User: Two sequences to begin with.
Target, a TusA-family sulfurtransferase protein from Emcibacteraceae: MSEEKRKIRELDVSGHKCPIPVLRLRKMLEISAPSSYIRVRATDEMTLLDIPHFCHQAGHALEQQTEESGFYIYLVRKSAKQNKSG
Starting binder, a nanobody: QVQLQESGGGLVQAGGSLRLSCAASGSTSSIKITGWYRQAPGKQRELLASILRSGSTYYADSVKDRFTISRDNAKNTVYLQINSLKPEDTAVYYCNSIASLGSYRLGSYWGQGTQVTVSS

Modelled complex:
Amino acid sequence: MSEEKRKIRELDVSGHKCPIPVLRLRKMLEISAPSSYIRVRATDEMTLLDIPHFCHQAGHALEQQTEESGFYIYLVRKSAKQNKSG
Amino acid sequence: QVQLQESGGGLVQAGGSLRLSCAASGSTSSIKITGWYRQAPGKQRELLASILRSGSTYYADSVKDRFTISRDNAKNTVYLQINSLKPEDTAVYYCNSIASLGSYRLGSYWGQGTQVTVSS
Repeated sequence: MSEEKRKIRELDVSGHKCPIPVLRLRKMLEISAPSSYIRVRATDEMTLLDIPHFCHQAGHALEQQTEESGFYIYLVRKSAKQNKSG
Repeated sequence: QVQLQESGGGLVQAGGSLRLSCAASGSTSSIKITGWYRQAPGKQRELLASILRSGSTYYADSVKDRFTISRDNAKNTVYLQINSLKPEDTAVYYCNSIASLGSYRLGSYWGQGTQVTVSS
């Protein structure tokens, strides 16, 4: 049984501009289990700064930041607890 | 790869102005966006302004009436004009650029910071 498939949520914020993508990511992380993953798809270039900045401030891990076919893709892992690195 | 160097900080009286510079070297054509941040002692780092390769800009609400970001492509330098300075603006100011590394990869590059100190 693959637990990873059930823990990865998809968040598509394509077409949305700052601050909407980060606000939606924050909202989804609030209801997510610790150590679970969200894969974010965005088109707004501001997310290149906003999402890493948010993850740093909130103590979540940004495990991937890539670009593909006009999209920016972020793999975010929710903090296991309050262990924020910084 | 990309290297960033901030300059232009210093001691200034309240109400004064400074122009900060973020000079980029290396693979500067791969830069997609550059942002200015600051961090005051005991506070979290703040994103203040950014400029896209297209020239589009963003400003945090806290600074949008006093700060202006701009770019000189010939010098590979991004500027932050900071006006009407207040003691609360005292911080280390950093620039950060996100650049393409090829093969879908993106890199994040930081300068070492420049101190701005505003006396009342």
Where does the binder sit, and how far can I trust the picture?

Advisor: It sits on a patch built mostly from target helix residues E45, M46, L48, L49, D50, H53, H56 and Q57, with strand residues Q65, T66, E67 and Y72 alongside and C18 in a loop. The middle is greasy (M46, L48, L49) and acids lie around it. On the binder, I33 in CDR1 and I98 in CDR3 cover the greasy part, K32 forms a salt bridge with the target's E67, and L106 in CDR3 lies against Q65, T66 and E67. Framework residues Y37, Q44, R45 and L47 reach H53, H56, Q57 and L49. Binder numbers simply count along the chain. The structures and the binding effects are all model predictions, so experiments could turn out differently.

User: First step: the swap S100N, in CDR3. In which direction does it push binding?

Advisor: Downward, by the model's prediction, so S100 stays. Serine only grazes the target's E67, and the larger asparagine does the same. Both are polar and uncharged, and the contacts don't explain the drop.

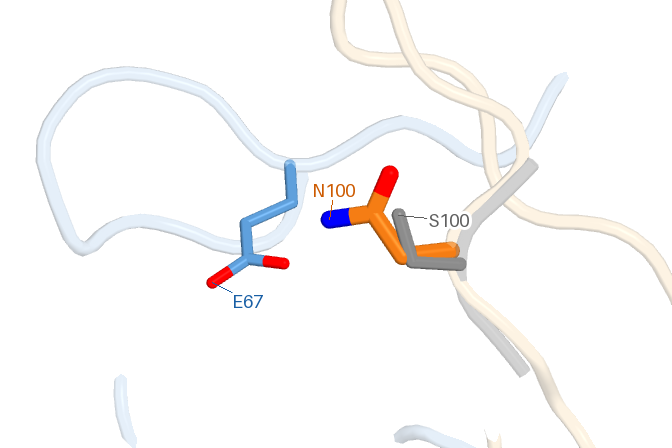
Close-up of S100N, with the old side chain gray, the new one orange and target residue E67 blue. Dashes in these pictures mark polar contacts in a single prediction; the discussion ignores those that don't recur across predictions.

User: Next, Y104E, also in CDR3. Would this variant bind the target better or worse than the starting design?

Advisor: Better, the model predicts, so Y104E is carried forward and becomes the current lead. Y104 pairs backbone to backbone with the target's E67 and lies against E67 and E68. E104 keeps the pairing and the E67 contact, but gives up its packing on E68 and places a negative charge near that acid. Like charges should repel, so the contacts don't account for the gain.

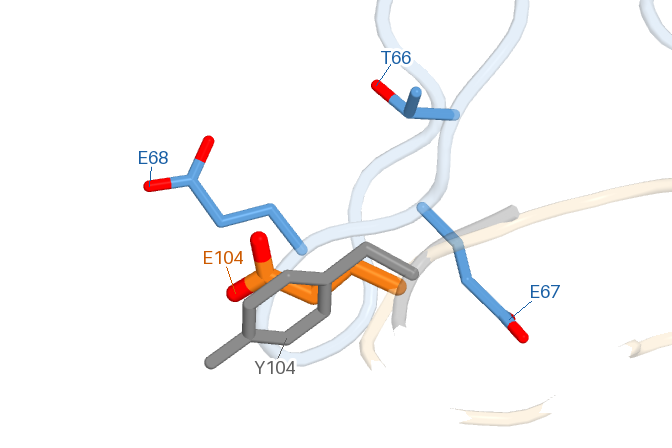
Close-up of Y104E with target residues T66, E67 and E68.

User: Now a double swap on that lead: G35Y in CDR1 with S50N in CDR2. What's the binding outcome?

Advisor: A large reduction, as predicted, and neither swap is kept. In the lead, G35 just brushes the target's L49, while S50 rests on M46. With both changed, the model finds no pose it can trust, so the new contacts can't be read. One possible reason is that a bulky tyrosine doesn't fit where glycine had no side chain, but the pair can't show which swap does the harm.

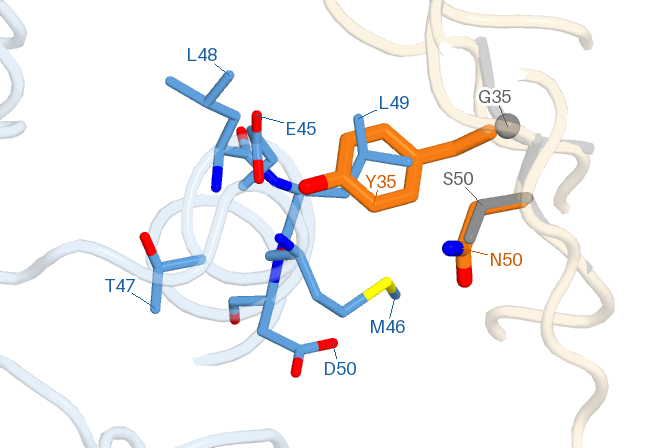
Close-up of G35Y and S50N, the variant laid onto the earlier design's pose, with target residues E45, M46, T47, L48, L49 and D50.

User: Then L52V in CDR2 together with L106V in CDR3. In which direction do they push binding?

Advisor: Steeply downward in the prediction, so both leucines stay. V52 still touches the target's E45, as L52 did. L106 covers Q65, T66 and E67, whereas V106 holds only Q65. Elsewhere R45 lets go of H56 and L47 of L49. Valine is the smaller side chain, which probably explains the thinner cover at 106, though the two swaps aren't separated here.

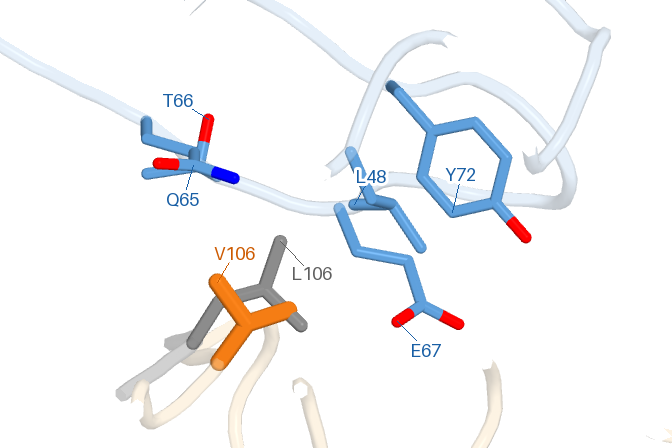
Close-up of L106V with target residues L48, Q65, T66, E67 and Y72.

User: What about I33T in CDR1 with S100G in CDR3? Would the variant bind better or worse than the current lead?

Advisor: Much worse, according to the model, and the lead is unchanged. I33 spans the target's M46, L48 and L49; T33 keeps only L49. S100, which in this lead hydrogen-bonds to E67, becomes a glycine with no lasting contact. S50 and L52 pick up some greasy contacts, but K32 loses L48, Y37 loses H53 and Q44 loses its bond to the backbone of Q57. Threonine is smaller and more polar than isoleucine, so it likely suits the greasy patch less, though S100G may share the blame.

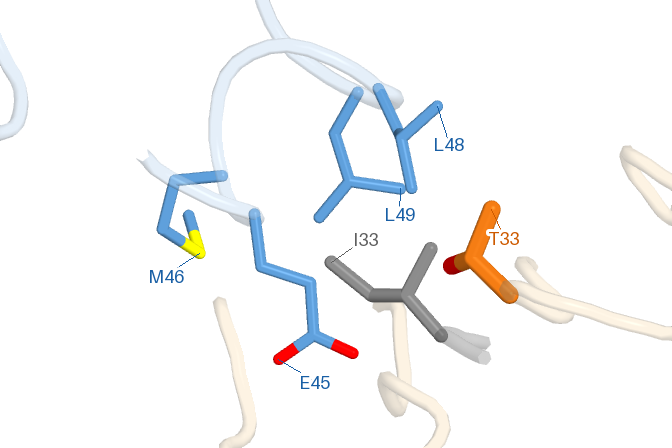
Close-up of I33T with target residues E45, M46, L48 and L49.

User: G35Y comes back, this time with R105N in CDR3. What's the binding outcome?

Advisor: A reduction, the model expects, so neither swap is adopted. Here Y35 can be placed: it bonds to the backbone of the target's L48 and to Q65, and lies on P52. R105 only skims E67, and N105 does likewise. But the whole pose shifts. L47 gains P52 and H56, and S50 bonds to H53, while I33 loses M46, Y37 loses H53 and Q44 loses the Q57 backbone. The large tyrosine may be what moves the binder, at the cost of older contacts.

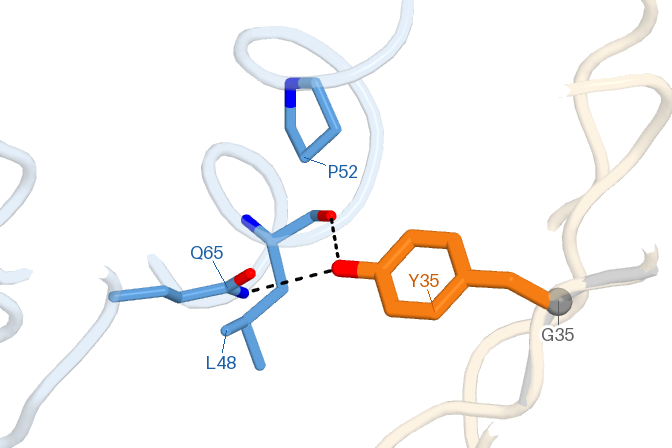
Close-up of G35Y, the old binder laid onto the new pose, with target residues L48, P52 and Q65.

User: A single swap next, L52W in CDR2. In which direction does it push binding?

Advisor: Sharply downward, by prediction, and L52 remains. The leucine lies against the target's E45. With tryptophan there, the model gives no dependable pose, so there are no new contacts to compare. Since this swap stands alone, the predicted loss belongs to it. Tryptophan's bulk is the likely problem.

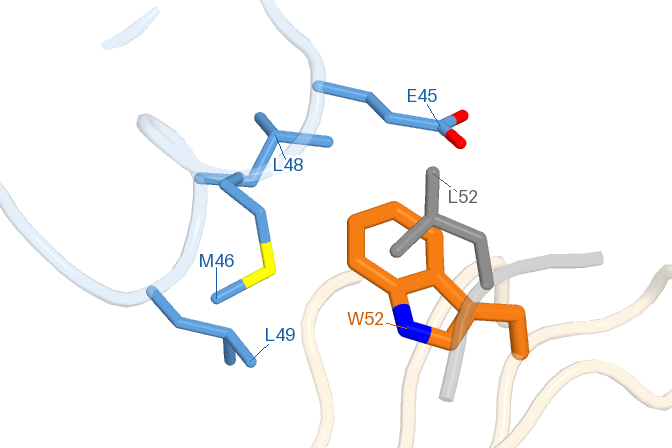
Close-up of L52W with target residues E45, M46, L48 and L49.

User: T34F in CDR1 and E104H in CDR3, then. Better or worse than the current lead?

Advisor: Worse, the model suggests, so T34 and E104 stay. Position 34 barely meets the target's L49 with either residue. H104 keeps the backbone pairing with E67 and removes the negative charge near E68, but no longer packs on E67. L106 gains a backbone pairing with Q65, while I33 loses M46, Y58 loses C18 and S100 loses its bond to E67. Those scattered losses may outweigh the gain, and they can't be pinned on one swap.

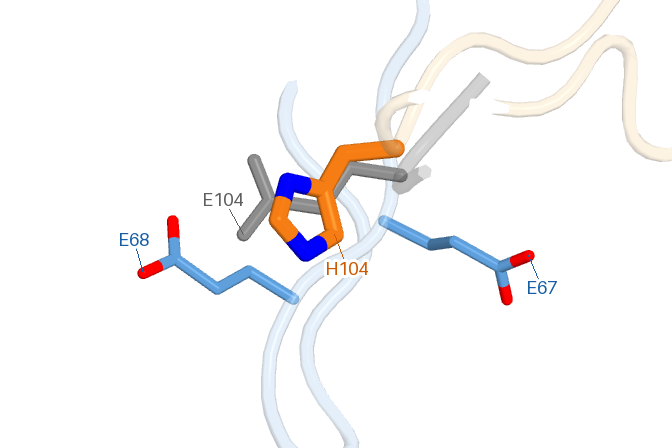
Close-up of E104H with target residues E67 and E68.

User: Positions 35 and 50 again: G35I with S50Y. What's the binding outcome?

Advisor: A large reduction in the prediction; the lead holds. G35's light touch on the target's L49 and S50's contact with M46 are the starting point, and once more the model offers no reliable pose for the variant. Both new side chains are much bigger than the old ones, so crowding is a fair guess, but which one matters more is unknown.

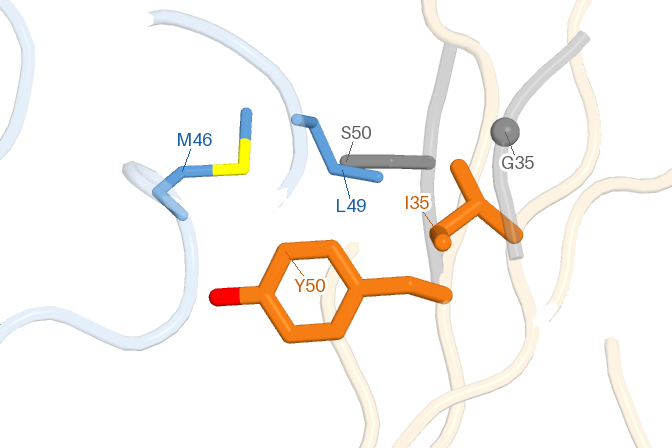
Close-up of S50Y and G35I with target residues M46 and L49.

User: In CDR3, S100Y and L106Y together. In which direction do they push binding?

Advisor: Far downward, as modelled, so neither is taken up. Y106 looks busy: it reaches the target's L48, Q65 and E67 and hydrogen-bonds to E67, though it leaves T66. Y100 finds no steady contact, and S100's bond to E67 is gone. L52 gains M46 and R45 loses H56. Added contact at 106 evidently doesn't rescue the pair, perhaps because a large ring at 100 has nowhere useful to go.

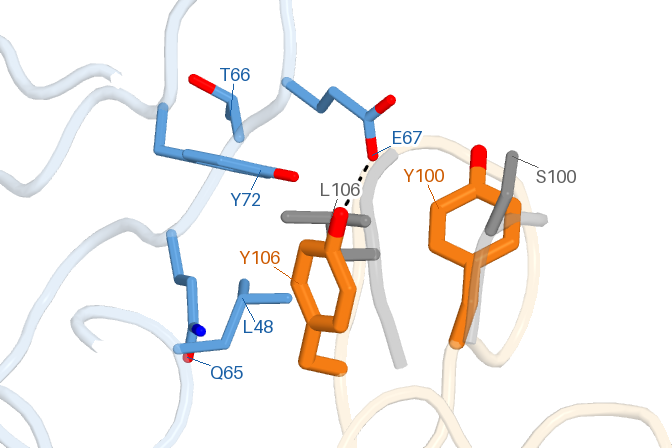
Close-up of L106Y and S100Y with target residues L48, Q65, T66, E67 and Y72.

User: Y58D in CDR2 with E104G in CDR3. Would this variant bind better or worse than the current lead?

Advisor: Better, the model predicts, so both swaps carry forward into a new current lead. Y58 touches the target's C18 and M46; D58 keeps M46 but sits near D50, another negative charge. G104 has no side chain to pack on E67 or to bring charge near E68, yet its backbone pairing with E67 survives. L52 also gains M46. The contacts point both ways, and the gain can't be assigned to either swap.

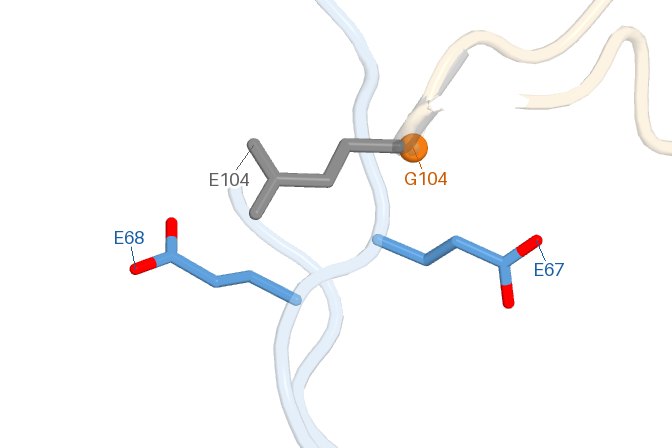
Close-up of E104G with target residues E67 and E68.

User: On the new lead, T34V in CDR1 and S56I in CDR2. What's the binding outcome?

Advisor: No meaningful shift is predicted, so the lead stays as it is. T34 and V34 both barely reach the target's L49, and S56 and I56 both barely reach M46. With so little contact before or after, a greasier side chain probably has little to work on at either place.

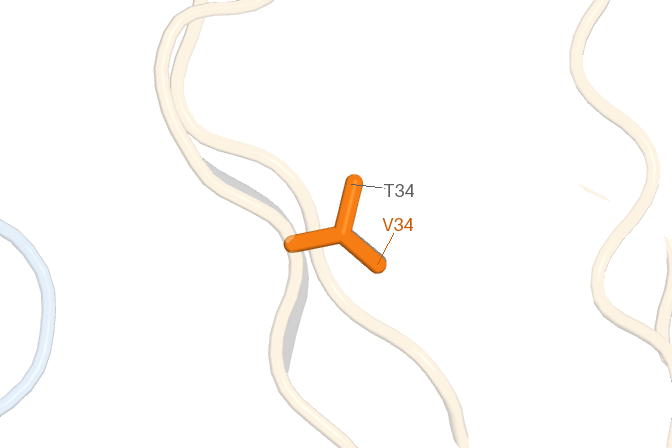
Close-up of T34V, where no target residue is near enough to be drawn.

User: I33T once more, now with G35A beside it in CDR1. In which direction do they push binding?

Advisor: Strongly downward, the model says, and I33 and G35 stay. T33 holds the target's L48 and L49 but loses M46, while A35 gains a contact with L49. R45 gains a bond to H56 and L106 a backbone pairing with Q65. Against that, K32 loses Y72, L52 loses M46 and I98 loses L48. The weaker greasy cover fits threonine's smaller, more polar side chain, though G35A could contribute.

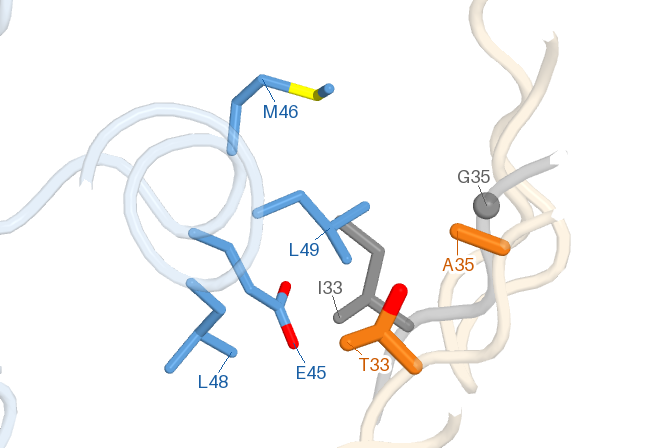
Close-up of I33T and G35A with target residues E45, M46, L48 and L49.

User: T34D in CDR1 with G104L in CDR3. Better or worse than the current lead?

Advisor: Worse, by the model's estimate, so neither swap is kept. L104 retains the backbone pairing with the target's E67 and adds packing on E68; D34, like T34, hardly meets L49. L106 gains a backbone pairing with Q65, but K32 loses its packing on L48 and Y72. One possibility is that D34's negative charge disturbs its neighbor K32, which is positive, but L104 may be at fault instead.

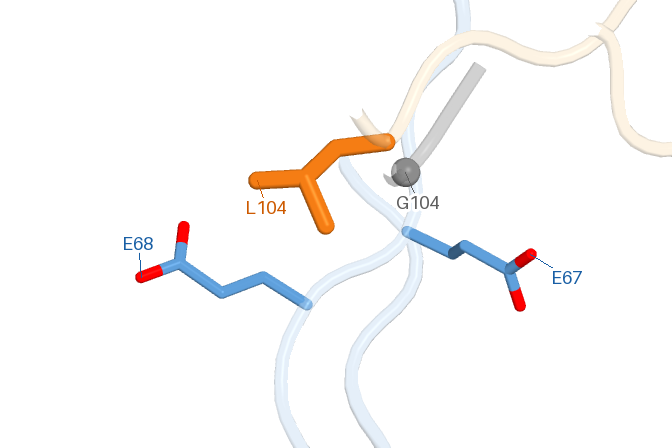
Close-up of G104L with target residues E67 and E68.

User: L52V returns, paired with L106W. What's the binding outcome?

Advisor: A reduction, in the model's view, and both leucines stay. W106 spreads over the target's L48, Q65, T66, E67, Y72 and Y74, well beyond L106's three residues. V52 keeps M46 and drops E45, which the smaller side chain may explain. K32 also loses Y72, and R45 loses H56. So wider contact at 106 doesn't bring a better prediction in this pairing.

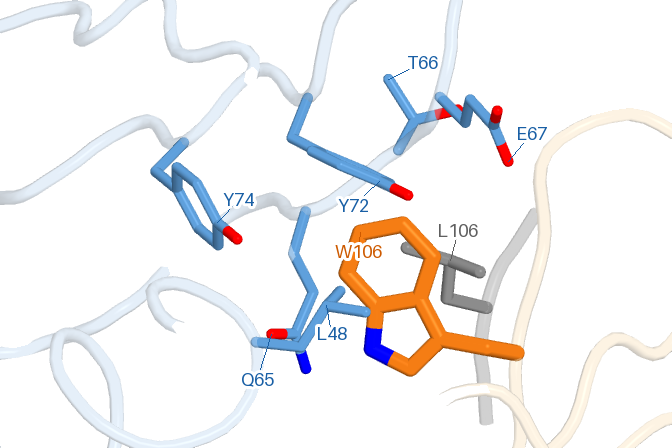
Close-up of L106W with target residues L48, Q65, T66, E67, Y72 and Y74.

User: I33F alone, in CDR1. In which direction does it push binding?

Advisor: Far downward, as computed, so I33 stays. Isoleucine covers the target's M46, L48 and L49; with phenylalanine the model commits to no pose, and its contacts stay unknown. Phenylalanine is greasy too, so greasiness alone isn't enough. Its larger, flat ring may simply not fit.

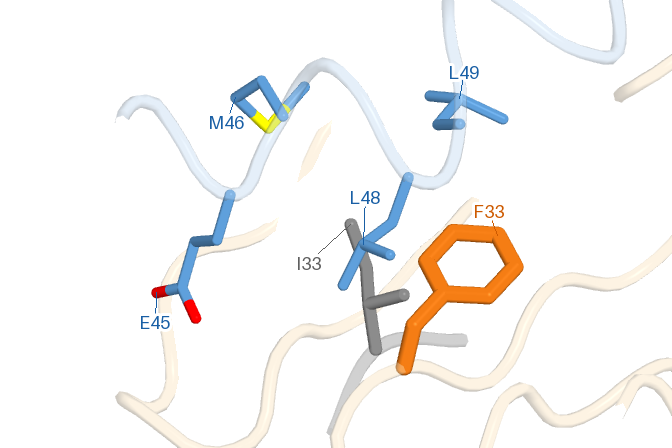
Close-up of I33F with target residues E45, M46, L48 and L49.

User: And D58E in CDR2 with S100A in CDR3: better or worse than the current lead?

Advisor: Neither; the prediction is about the same, and the lead is unchanged. E58 keeps the target's M46, regains C18 and still has its charge near D50. A100 can't keep serine's hydrogen bond to E67 and only brushes it. Small effects may cancel here, or neither swap may matter much.

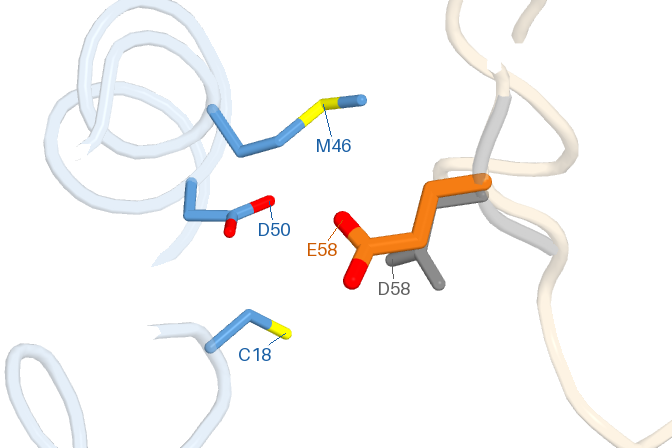
Close-up of D58E with target residues C18, M46 and D50.

User: So which design comes out on top, and what does this target want from a binder?

Advisor: The overall best is the starting nanobody with Y58D and Y104G, predicted to bind better than the start, with a confidently modelled interface.
Best design: QVQLQESGGGLVQAGGSLRLSCAASGSTSSIKITGWYRQAPGKQRELLASILRSGSTDYADSVKDRFTISRDNAKNTVYLQINSLKPEDTAVYYCNSIASLGSGRLGSYWGQGTQVTVSS

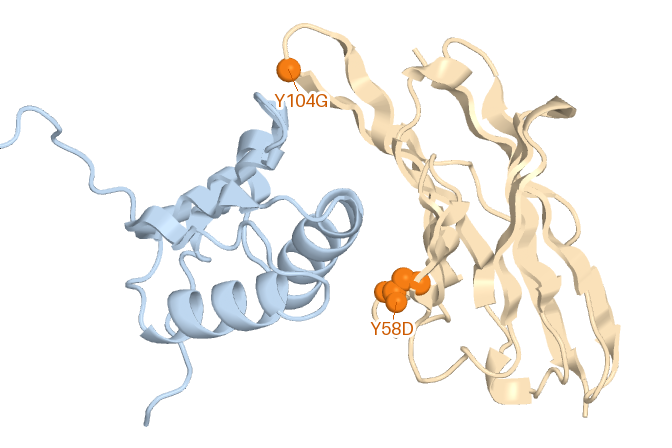
The whole final complex, target pale blue and binder pale orange, with the side chains that differ from the start as orange spheres.

Advisor: The predictions favor a compact, greasy side chain at 33, against the target's M46, L48 and L49. I33F alone is predicted far worse, and I33T is too in both of its pairings. Leucine is favored at 52: tryptophan alone fares far worse, and valine does poorly in both pairs. Leucine is also the safest choice at 106, over Q65, T66 and E67, though valine, tyrosine and tryptophan were only tried with partners.

At 104, the backbone pairing with E67 lasts through every swap, so the side chain isn't needed for it. Glutamate alone improves on tyrosine, and glycine is in the best design, while histidine and leucine fall short in pairs. Keep 35 as glycine and 50 as serine, with the caution that neither was tested alone. At 100, serine is a sound default: asparagine alone is worse, while alanine passes in a neutral pair. At 58, aspartate and glutamate look similar, despite the nearby D50.

K32, never changed, offers the positive charge that suits E67. Above all, the predictions warn against bulk in the tight spots and against counting contacts as a stand-in for binding.